# Designing a minibinder against a Streptomyces SsgA protein

The target is an SsgA family sporulation/cell division regulator from an unclassified Streptomyces.

Target sequence: MTTVRAQTQLELLDDGHPRPRPVPTTFTYRSDDPYAVRVTFGERVGTQVEWTFARELLIEGLRRSSGTGDVTVHRAEAPPGQEGPTSVRITLSSPQGRAILAMRPIDLEIFLEQTRAVVVYGSEHLHMRIPWERLTEELWWHPNPHR

Starting binder: SDEEAAEEVFELLLGLSRLFIQGIITESEFKELMMDAIRDFYEEIGADGYVDFDEVEEELDAFIEKLQ

Backbone model:
Amino acid sequence: MTTVRAQTQLELLDDGHPRPRPVPTTFTYRSDDPYAVRVTFGERVGTQVEWTFARELLIEGLRRSSGTGDVTVHRAEAPPGQEGPTSVRITLSSPQGRAILAMRPIDLEIFLEQTRAVVVYGSEHLHMRIPWERLTEELWWHPNPHR
Amino acid sequence: SDEEAAEEVFELLLGLSRLFIQGIITESEFKELMMDAIRDFYEEIGADGYVDFDEVEEELDAFIEKLQ
């Protein structure tokens, strides 16, 4: 099992504030969970927020809009007639609200390339492992499903 | 898809584990059924040539220890 980790800062976009707020963010990829990317927002244990994204969601989001429902990822260009850097925007939606986080496309590109070096796109199935811990947890919580 | 196959084998392994815990099948029967299901899963997704089944059996033995 190999882990790829990238630490970066995303910008929390808020239409009520004149400047985006920086959010320390860690992207984590594990070769034995080859379809998933974990993204941890925030500096400190206990106040961090973790989301799990499909790796494919992030790959597609670099090129075009991807995702539905609670999570979308898309490349955002500067509006016509305006100057500004291209960004990748991750929109997170929940009953508590909606957050838009922006990052440089290059930062996501570098991270995804590092994950590809560990698990080639389309070869994820070759790295799948039996989820022994998940089995144990399910048996512990539901030891008598039969009635 | 490979993800669907993974969920299907997970449910099968969970069911076999419950039969073993309930004493309906022996440890020897449990190991055989689990390894057969796991081998069939990896064959279904085309990954069986990349899996060390001796390592998987060691992991299964450790899992059985946790159940006892």

All structures here are computed, and every verdict on binding comes from a predicted interface score, not a measurement.

## Step 1

The binder receives three substitutions: I to Y at position 21, Y to D at 42 and Y to K at 50. I21 touches target L139, and Y50 touches target L126. Y42 rests on target I130 and hydrogen-bonds to the M128 backbone.

The variant is inferior to the start by the score. It cannot be placed reliably on the target, so its contacts are unknown. Putting charges at two hydrophobic contacts is a plausible cause.

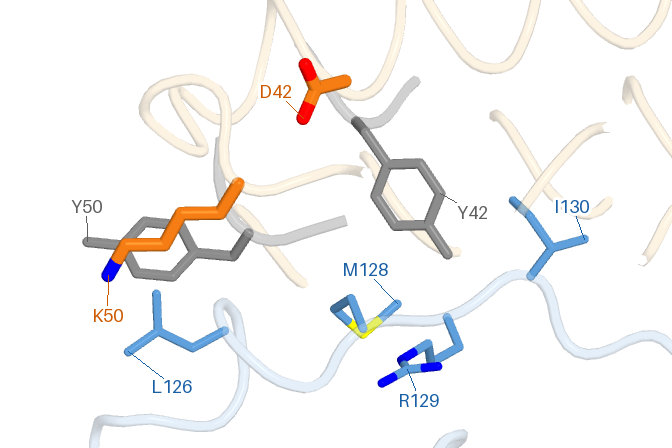
Binder Y42D and Y50K near target L126, M128 and I130, with old side chains gray, new ones orange and target residues blue. The close-ups each come from a single predicted structure, whose polar contacts are dashed; a bond that most other predictions lack is treated as absent in the text.

## Step 2

The starting binder, still the current lead, takes D to Y at position 2 and E to A at 3. The old residues contact target H125 and Y35, respectively.

The score is essentially unchanged, and neither substitution is kept. Y2 still meets H125, A3 has no stable partner, and binder F41 and A47 each lose a contact. Neither acid seems essential.

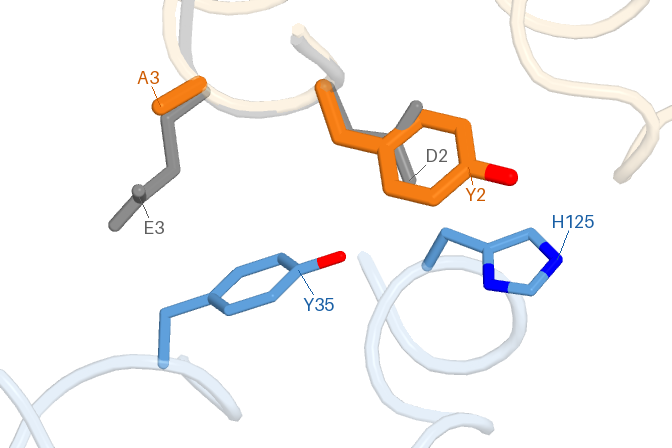
Binder D2Y and E3A with target Y35 and H125.

## Step 3

Binder A6, in helix 1, only grazes target M128. The substitution is A to S at position 6.

By the score the two designs are level, so alanine stays. Serine grazes M128 too, and its hydroxyl appears to add little here.

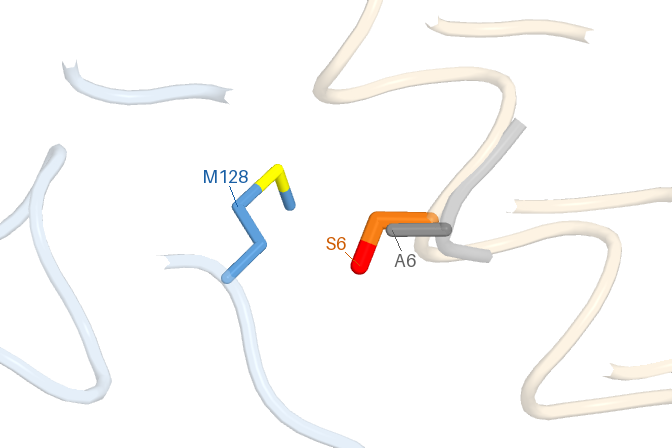
Binder A6S beside target M128.

## Step 4

In binder helix 3, V to I at position 56 enlarges a residue that brushes target W132.

The variant scores much like the current lead and is set aside. The extra carbon brings no closer packing against W132.

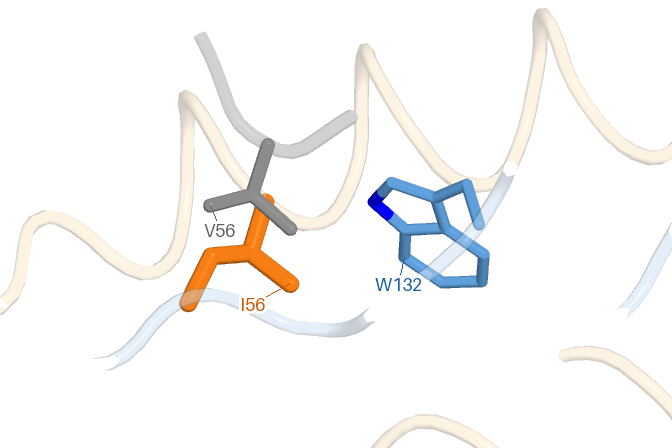
Binder V56I beside target W132.

## Step 5

Binder helix 1 takes D to N at position 2, E to M at 3 and Q to R at 22. D2 lies against target H125 and E3 against Y35, while Q22 skims N144 and H146.

This design is superior by the score and becomes the current lead. N2 hydrogen-bonds to target Y35, M3 packs against the same ring, and R22 only grazes P145. Neutral side chains that engage Y35 may suit this patch, although no single substitution can be credited.

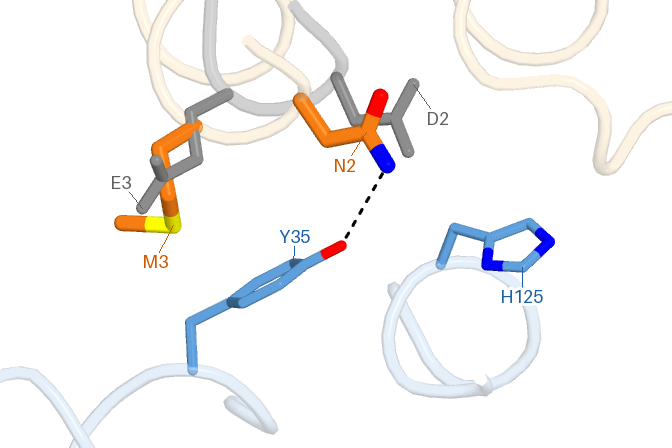
Binder D2N and E3M with target Y35 and H125.

## Step 6

The substitution is V to F at position 9, where the binder's valine has no consistent target partner.

The score rates the variant superior, and F9 is carried forward. The ring only lightly touches target I130 and P131. Binder V56 now reaches I130, while F63 loses target L139, so the benefit may come indirectly from adjusted packing.

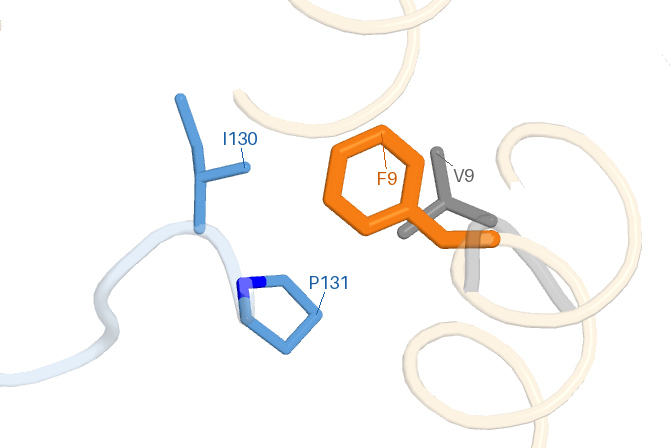
Binder V9F near target I130 and P131, with the old binder laid onto the new pose.

## Step 7

The binder takes M to E at position 3, F to V at 9 and F to Y at 10. In the current lead, M3 covers target Y35, A36, F53 and A54. F9 skims target I130 and P131, and F10 sits against P131, R134, L135 and E138.

The result is inferior by the score and is dropped. E3 keeps only Y35, V9 has no steady contact, and Y10 loses E138. Reduced packing at any of these positions could be responsible.

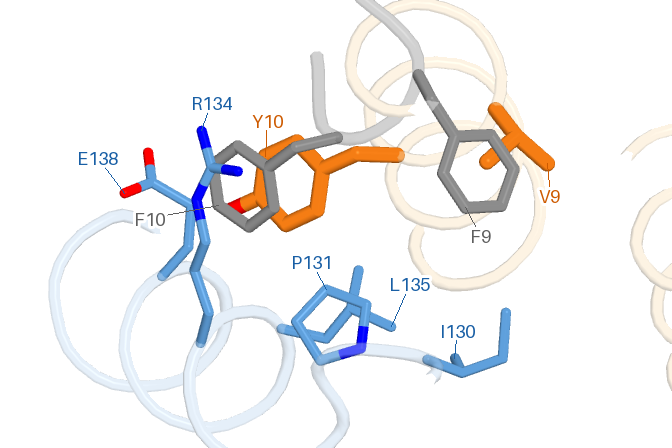
Binder F10Y and F9V with target I130, P131, R134, L135 and E138.

## Step 8

This step combines N to D at position 2, M to E at 3 and F to Y at 10. Binder N2 hydrogen-bonds to target Y35, M3 covers the patch from Y35 to A54, and F10 lies among P131, R134, L135 and E138.

By the score, the variant is far inferior. D2 loses the hydrogen bond, E3 sits near the like-charged target E56, and Y10 retains only R134 and L135. Charge repulsion and lost packing probably both contribute.

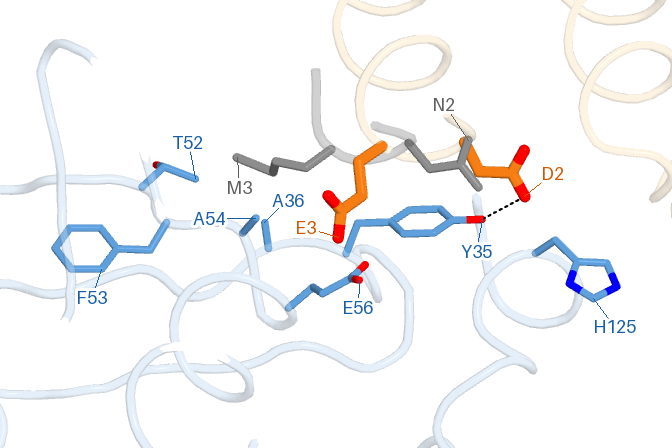
Binder M3E and N2D with target Y35, A36, F53, A54 and E56.

## Step 9

Binder E59, in helix 3, both packs against target W132 and hydrogen-bonds to it. The substitution is E to F at position 59.

Phenylalanine proves inferior by the score. It still touches W132 but cannot accept the hydrogen bond from the indole NH, and binder M34 loses its own W132 contact. A polar partner seems more useful here than another ring.

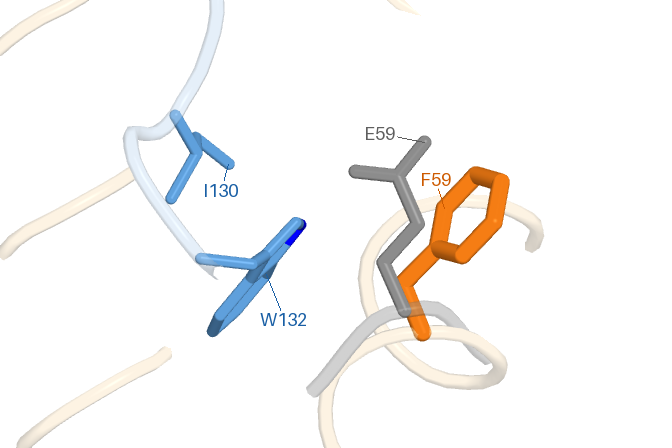
Binder E59F with target I130 and W132.

## Step 10

Next comes L to P at position 60, where the binder's leucine rests on target W132.

The score marks this design as far inferior. The pose shifts and P60 has no stable contact. Binder Y42 loses its hydrogen bond, and V56 leaves target I130. Proline lacks a backbone NH and probably distorts helix 3.

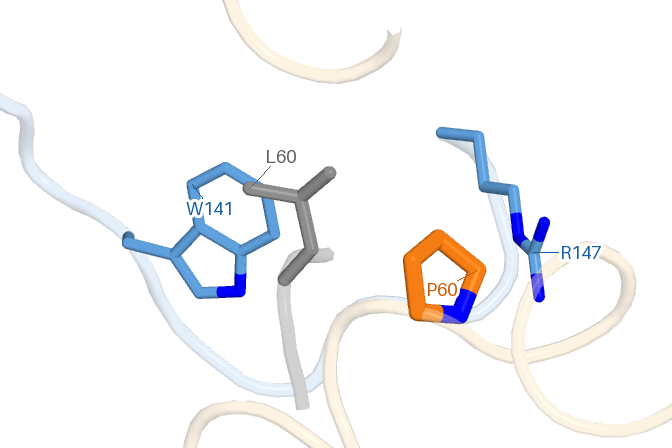
Binder L60P with target W141 and R147, the old binder laid onto the new pose.

## Step 11

The substitutions are N to S at position 2, I to L at 38 and Y to N at 42. Binder N2 bonds to target Y35, and I38 contacts target I130 and W132. Y42 covers target M128 and I130 and bonds to the M128 backbone.

The combination is far inferior by the score. S2 makes no hydrogen bond, L38 loses W132, and N42 has no lasting contact. Helix 2 seems to have lost much of its hydrophobic fit.

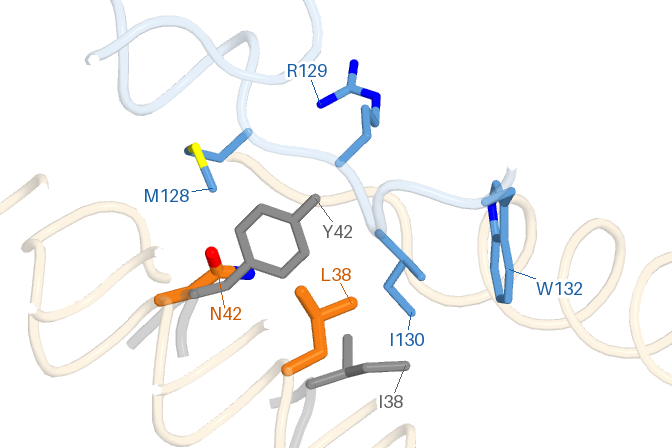
Binder Y42N and I38L with target M128, I130 and W132.

## Step 12

The binder takes Y to E at position 42 and F to N at 63. The tyrosine lies on target M128 and I130, and the phenylalanine on W132 and L135.

Against the current lead, the score is far inferior. E42 finds no steady partner, N63 keeps only W132, and binder M34 moves from W132 to I130. These polar replacements probably cover the target's nonpolar side chains poorly.

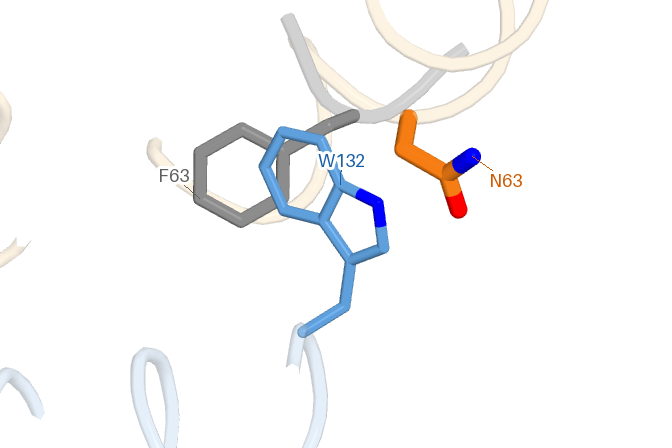
Binder F63N beside target W132, with the old binder laid onto the new pose.

## Step 13

This step pairs R to L at position 18 with F to L at 41. Binder R18 loosely contacts target E138, L139, H142 and P143, while F41 rests on M128.

The score hardly moves, so the current lead stands. L18 packs against L139 and H142, and L41 maintains the M128 contact. Both sites appear to tolerate leucine, although opposing effects could cancel.

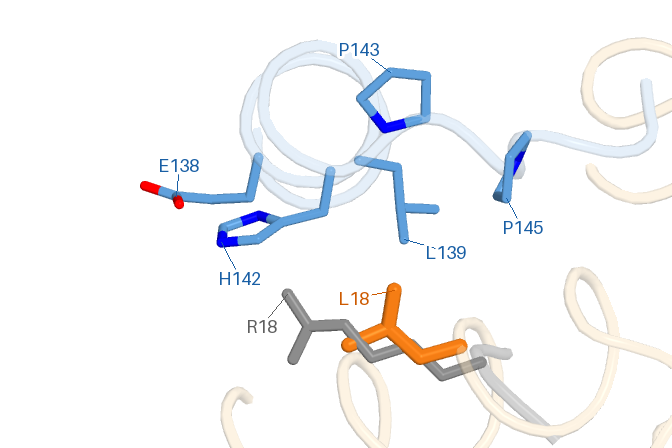
Binder R18L with target E138, L139, H142 and P143.

## Step 14

Here M to E at position 3 and F to Y at 10 are made on their own. Binder M3 covers target Y35, A36, F53 and A54, and F10 contacts P131, R134, L135 and E138.

The pair is inferior by the score. As in step 8, E3 approaches target E56 and Y10 loses P131 and E138. A new salt bridge from binder R18 to E138 does not compensate. Step 8 differs only by D2 and falls further, which suggests that aspartate there adds a penalty in this background.

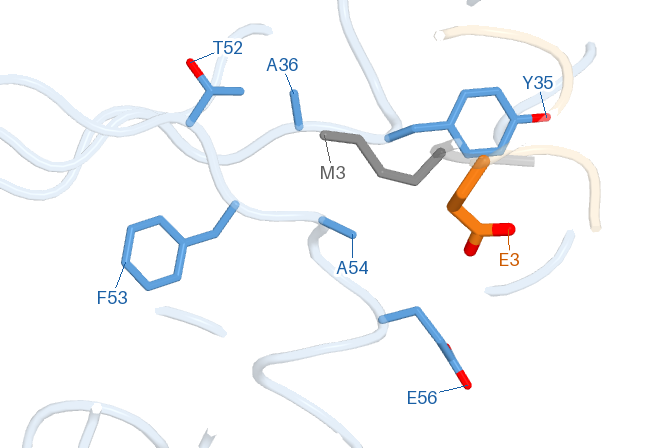
Binder M3E with target Y35, A36, F53, A54 and E56.

## Step 15

Two binder rings are replaced: F to E at position 10 and F to L at 63. F10 sits in the target patch around R134 and L135, and F63 touches W132 and L135.

The score finds this variant inferior. E10 forms a salt bridge with target R134, but binder E7 loses its bridge to that arginine. L63 contacts target W132, T136 and L139. Neither new residue packs on L135, which may explain the decline.

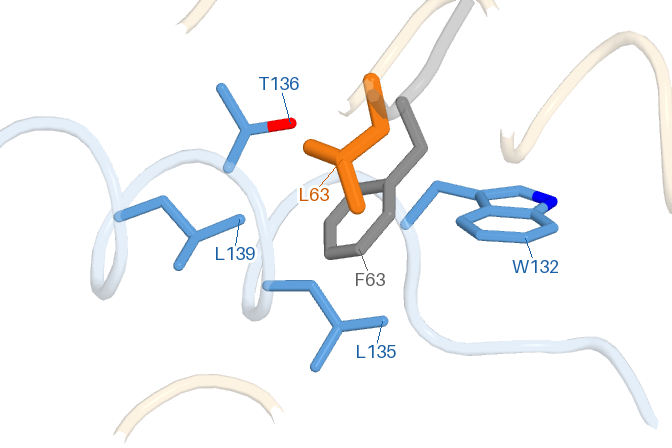
Binder F63L with target W132, L135, T136 and L139.

## Step 16

The substitutions are A to S at position 6 and Y to F at 42. Binder A6 grazes target M128, while Y42 packs on M128 and I130 and bonds to the M128 backbone.

Superior by the score, this variant becomes the current lead. S6 packs against M128, and F42 retains both packing partners without the hydrogen bond. Binder E7 gains a salt bridge to target R38, though it also nears the acidic D33, and N2 loses its bond to Y35.

The ring at 42 therefore seems to matter more than its hydroxyl. Serine alone made little difference in step 3, but that was in another background, so the credit remains shared.

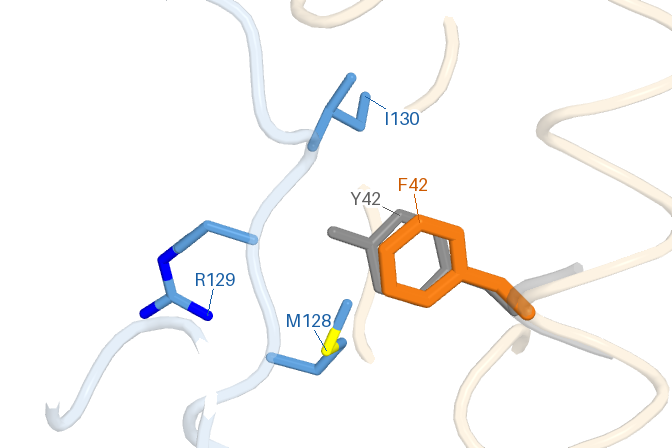
Binder Y42F with target M128, R129 and I130.

## Step 17

The binder takes N to L at position 2 and F to W at 10. N2 now simply rests on target Y35, and F10 contacts P131, R134, L135 and E138.

The outcome is inferior by the score. Both new residues keep the old partners, while binder S6 loses target M128. The contacts do not clearly explain the drop.

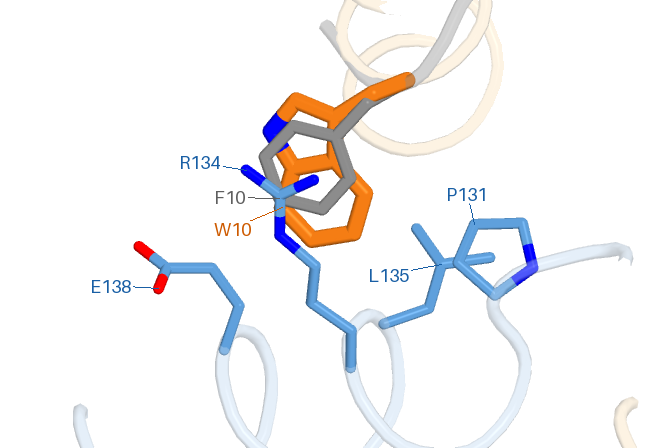
Binder F10W with target P131, R134, L135 and E138.

## Step 18

This step joins R to L at position 18 with Y to F at 50. Binder R18 skims target E138, L139 and H142, and Y50, in a loop, lies against H125 and L126.

The score shows no real difference, and neither substitution is adopted. L18 again packs on L139 and H142, and F50 keeps both partners. The hydroxyl at 50 appears dispensable.

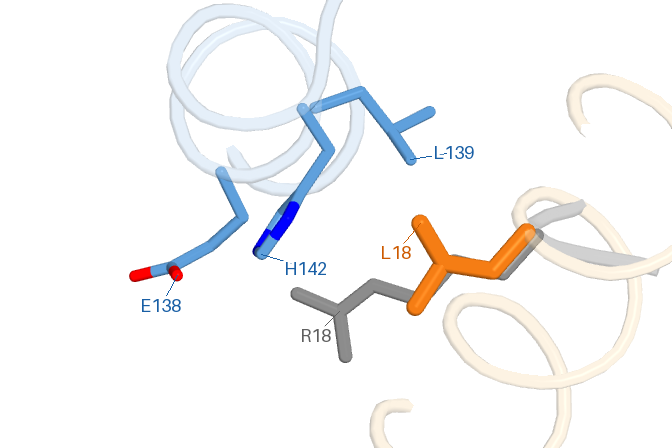
Binder R18L with target E138, L139 and H142.

## Step 19

The substitutions are S to Y at position 6, I to V at 21 and F to M at 41. Binder S6 and F41 both touch target M128, and I21 touches L139.

By the score, this design is far inferior. Y6 spreads across target D33, M128 and P131, and M41 keeps M128. V21 trades L139 for a backbone hydrogen bond to target N144, and binder E7 loses its bridge to R38. Crowding at 6 or reduced packing at 21 could be the cause.

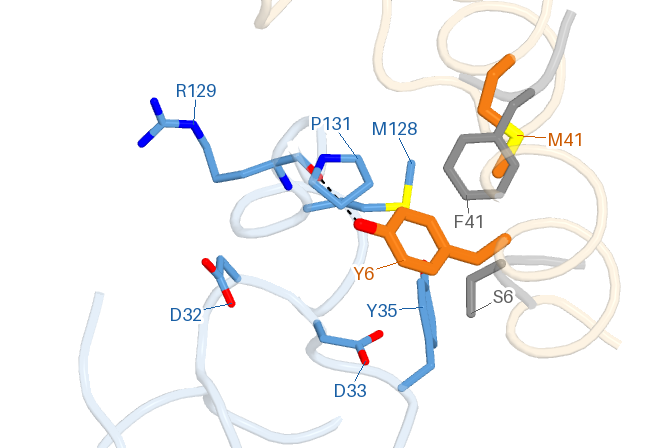
Binder S6Y and F41M with target D33, Y35, M128 and P131.

## What this target wants

The best design is that of step 16, far superior to the start by the score and with a confidently predicted interface. It carries N2, M3, S6, F9, R22 and F42.

Final binder: SNMEASEEFFELLLGLSRLFIRGIITESEFKELMMDAIRDFFEEIGADGYVDFDEVEEELDAFIEKLQ

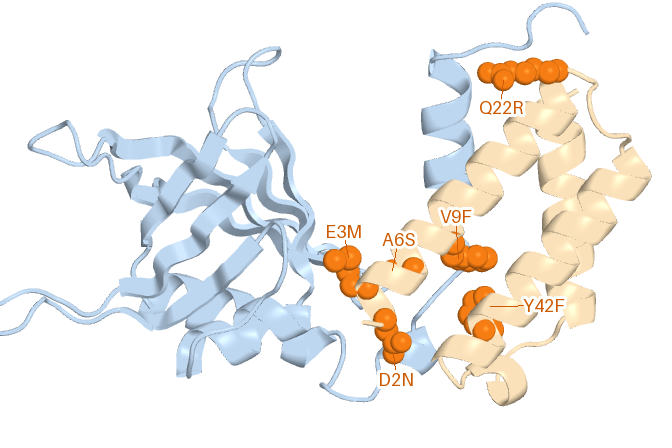
The final complex, with the target pale blue, the binder pale orange and side chains that differ from the start as orange spheres.

The predictions favor broad hydrophobic coverage of the target from M128 to L139. Binder I38, F41 and F42 cover M128 and I130, while M34, I38, L60 and F63 surround W132. F10, L13, L14 and I21 line the stretch that includes L135 and L139. Phenylalanine is favored at 9, despite its light contact, and at 10, where every replacement appears in an inferior design.

At the start of binder helix 1, the predictions favor neutral N2, methionine at 3 for the target patch around Y35 and F53, and a small residue at 6. The leading design also keeps binder E59 bonded to target W132 and E7 paired with target R38 and R134. Binder positions 18 and 50 seem more permissive.

The predictions argue against proline at 60, phenylalanine at 59, acids at 2 and 3, and small polar or charged replacements for the rings at 42 and 63. Only the first two warnings come from single substitutions, so the others are less certain.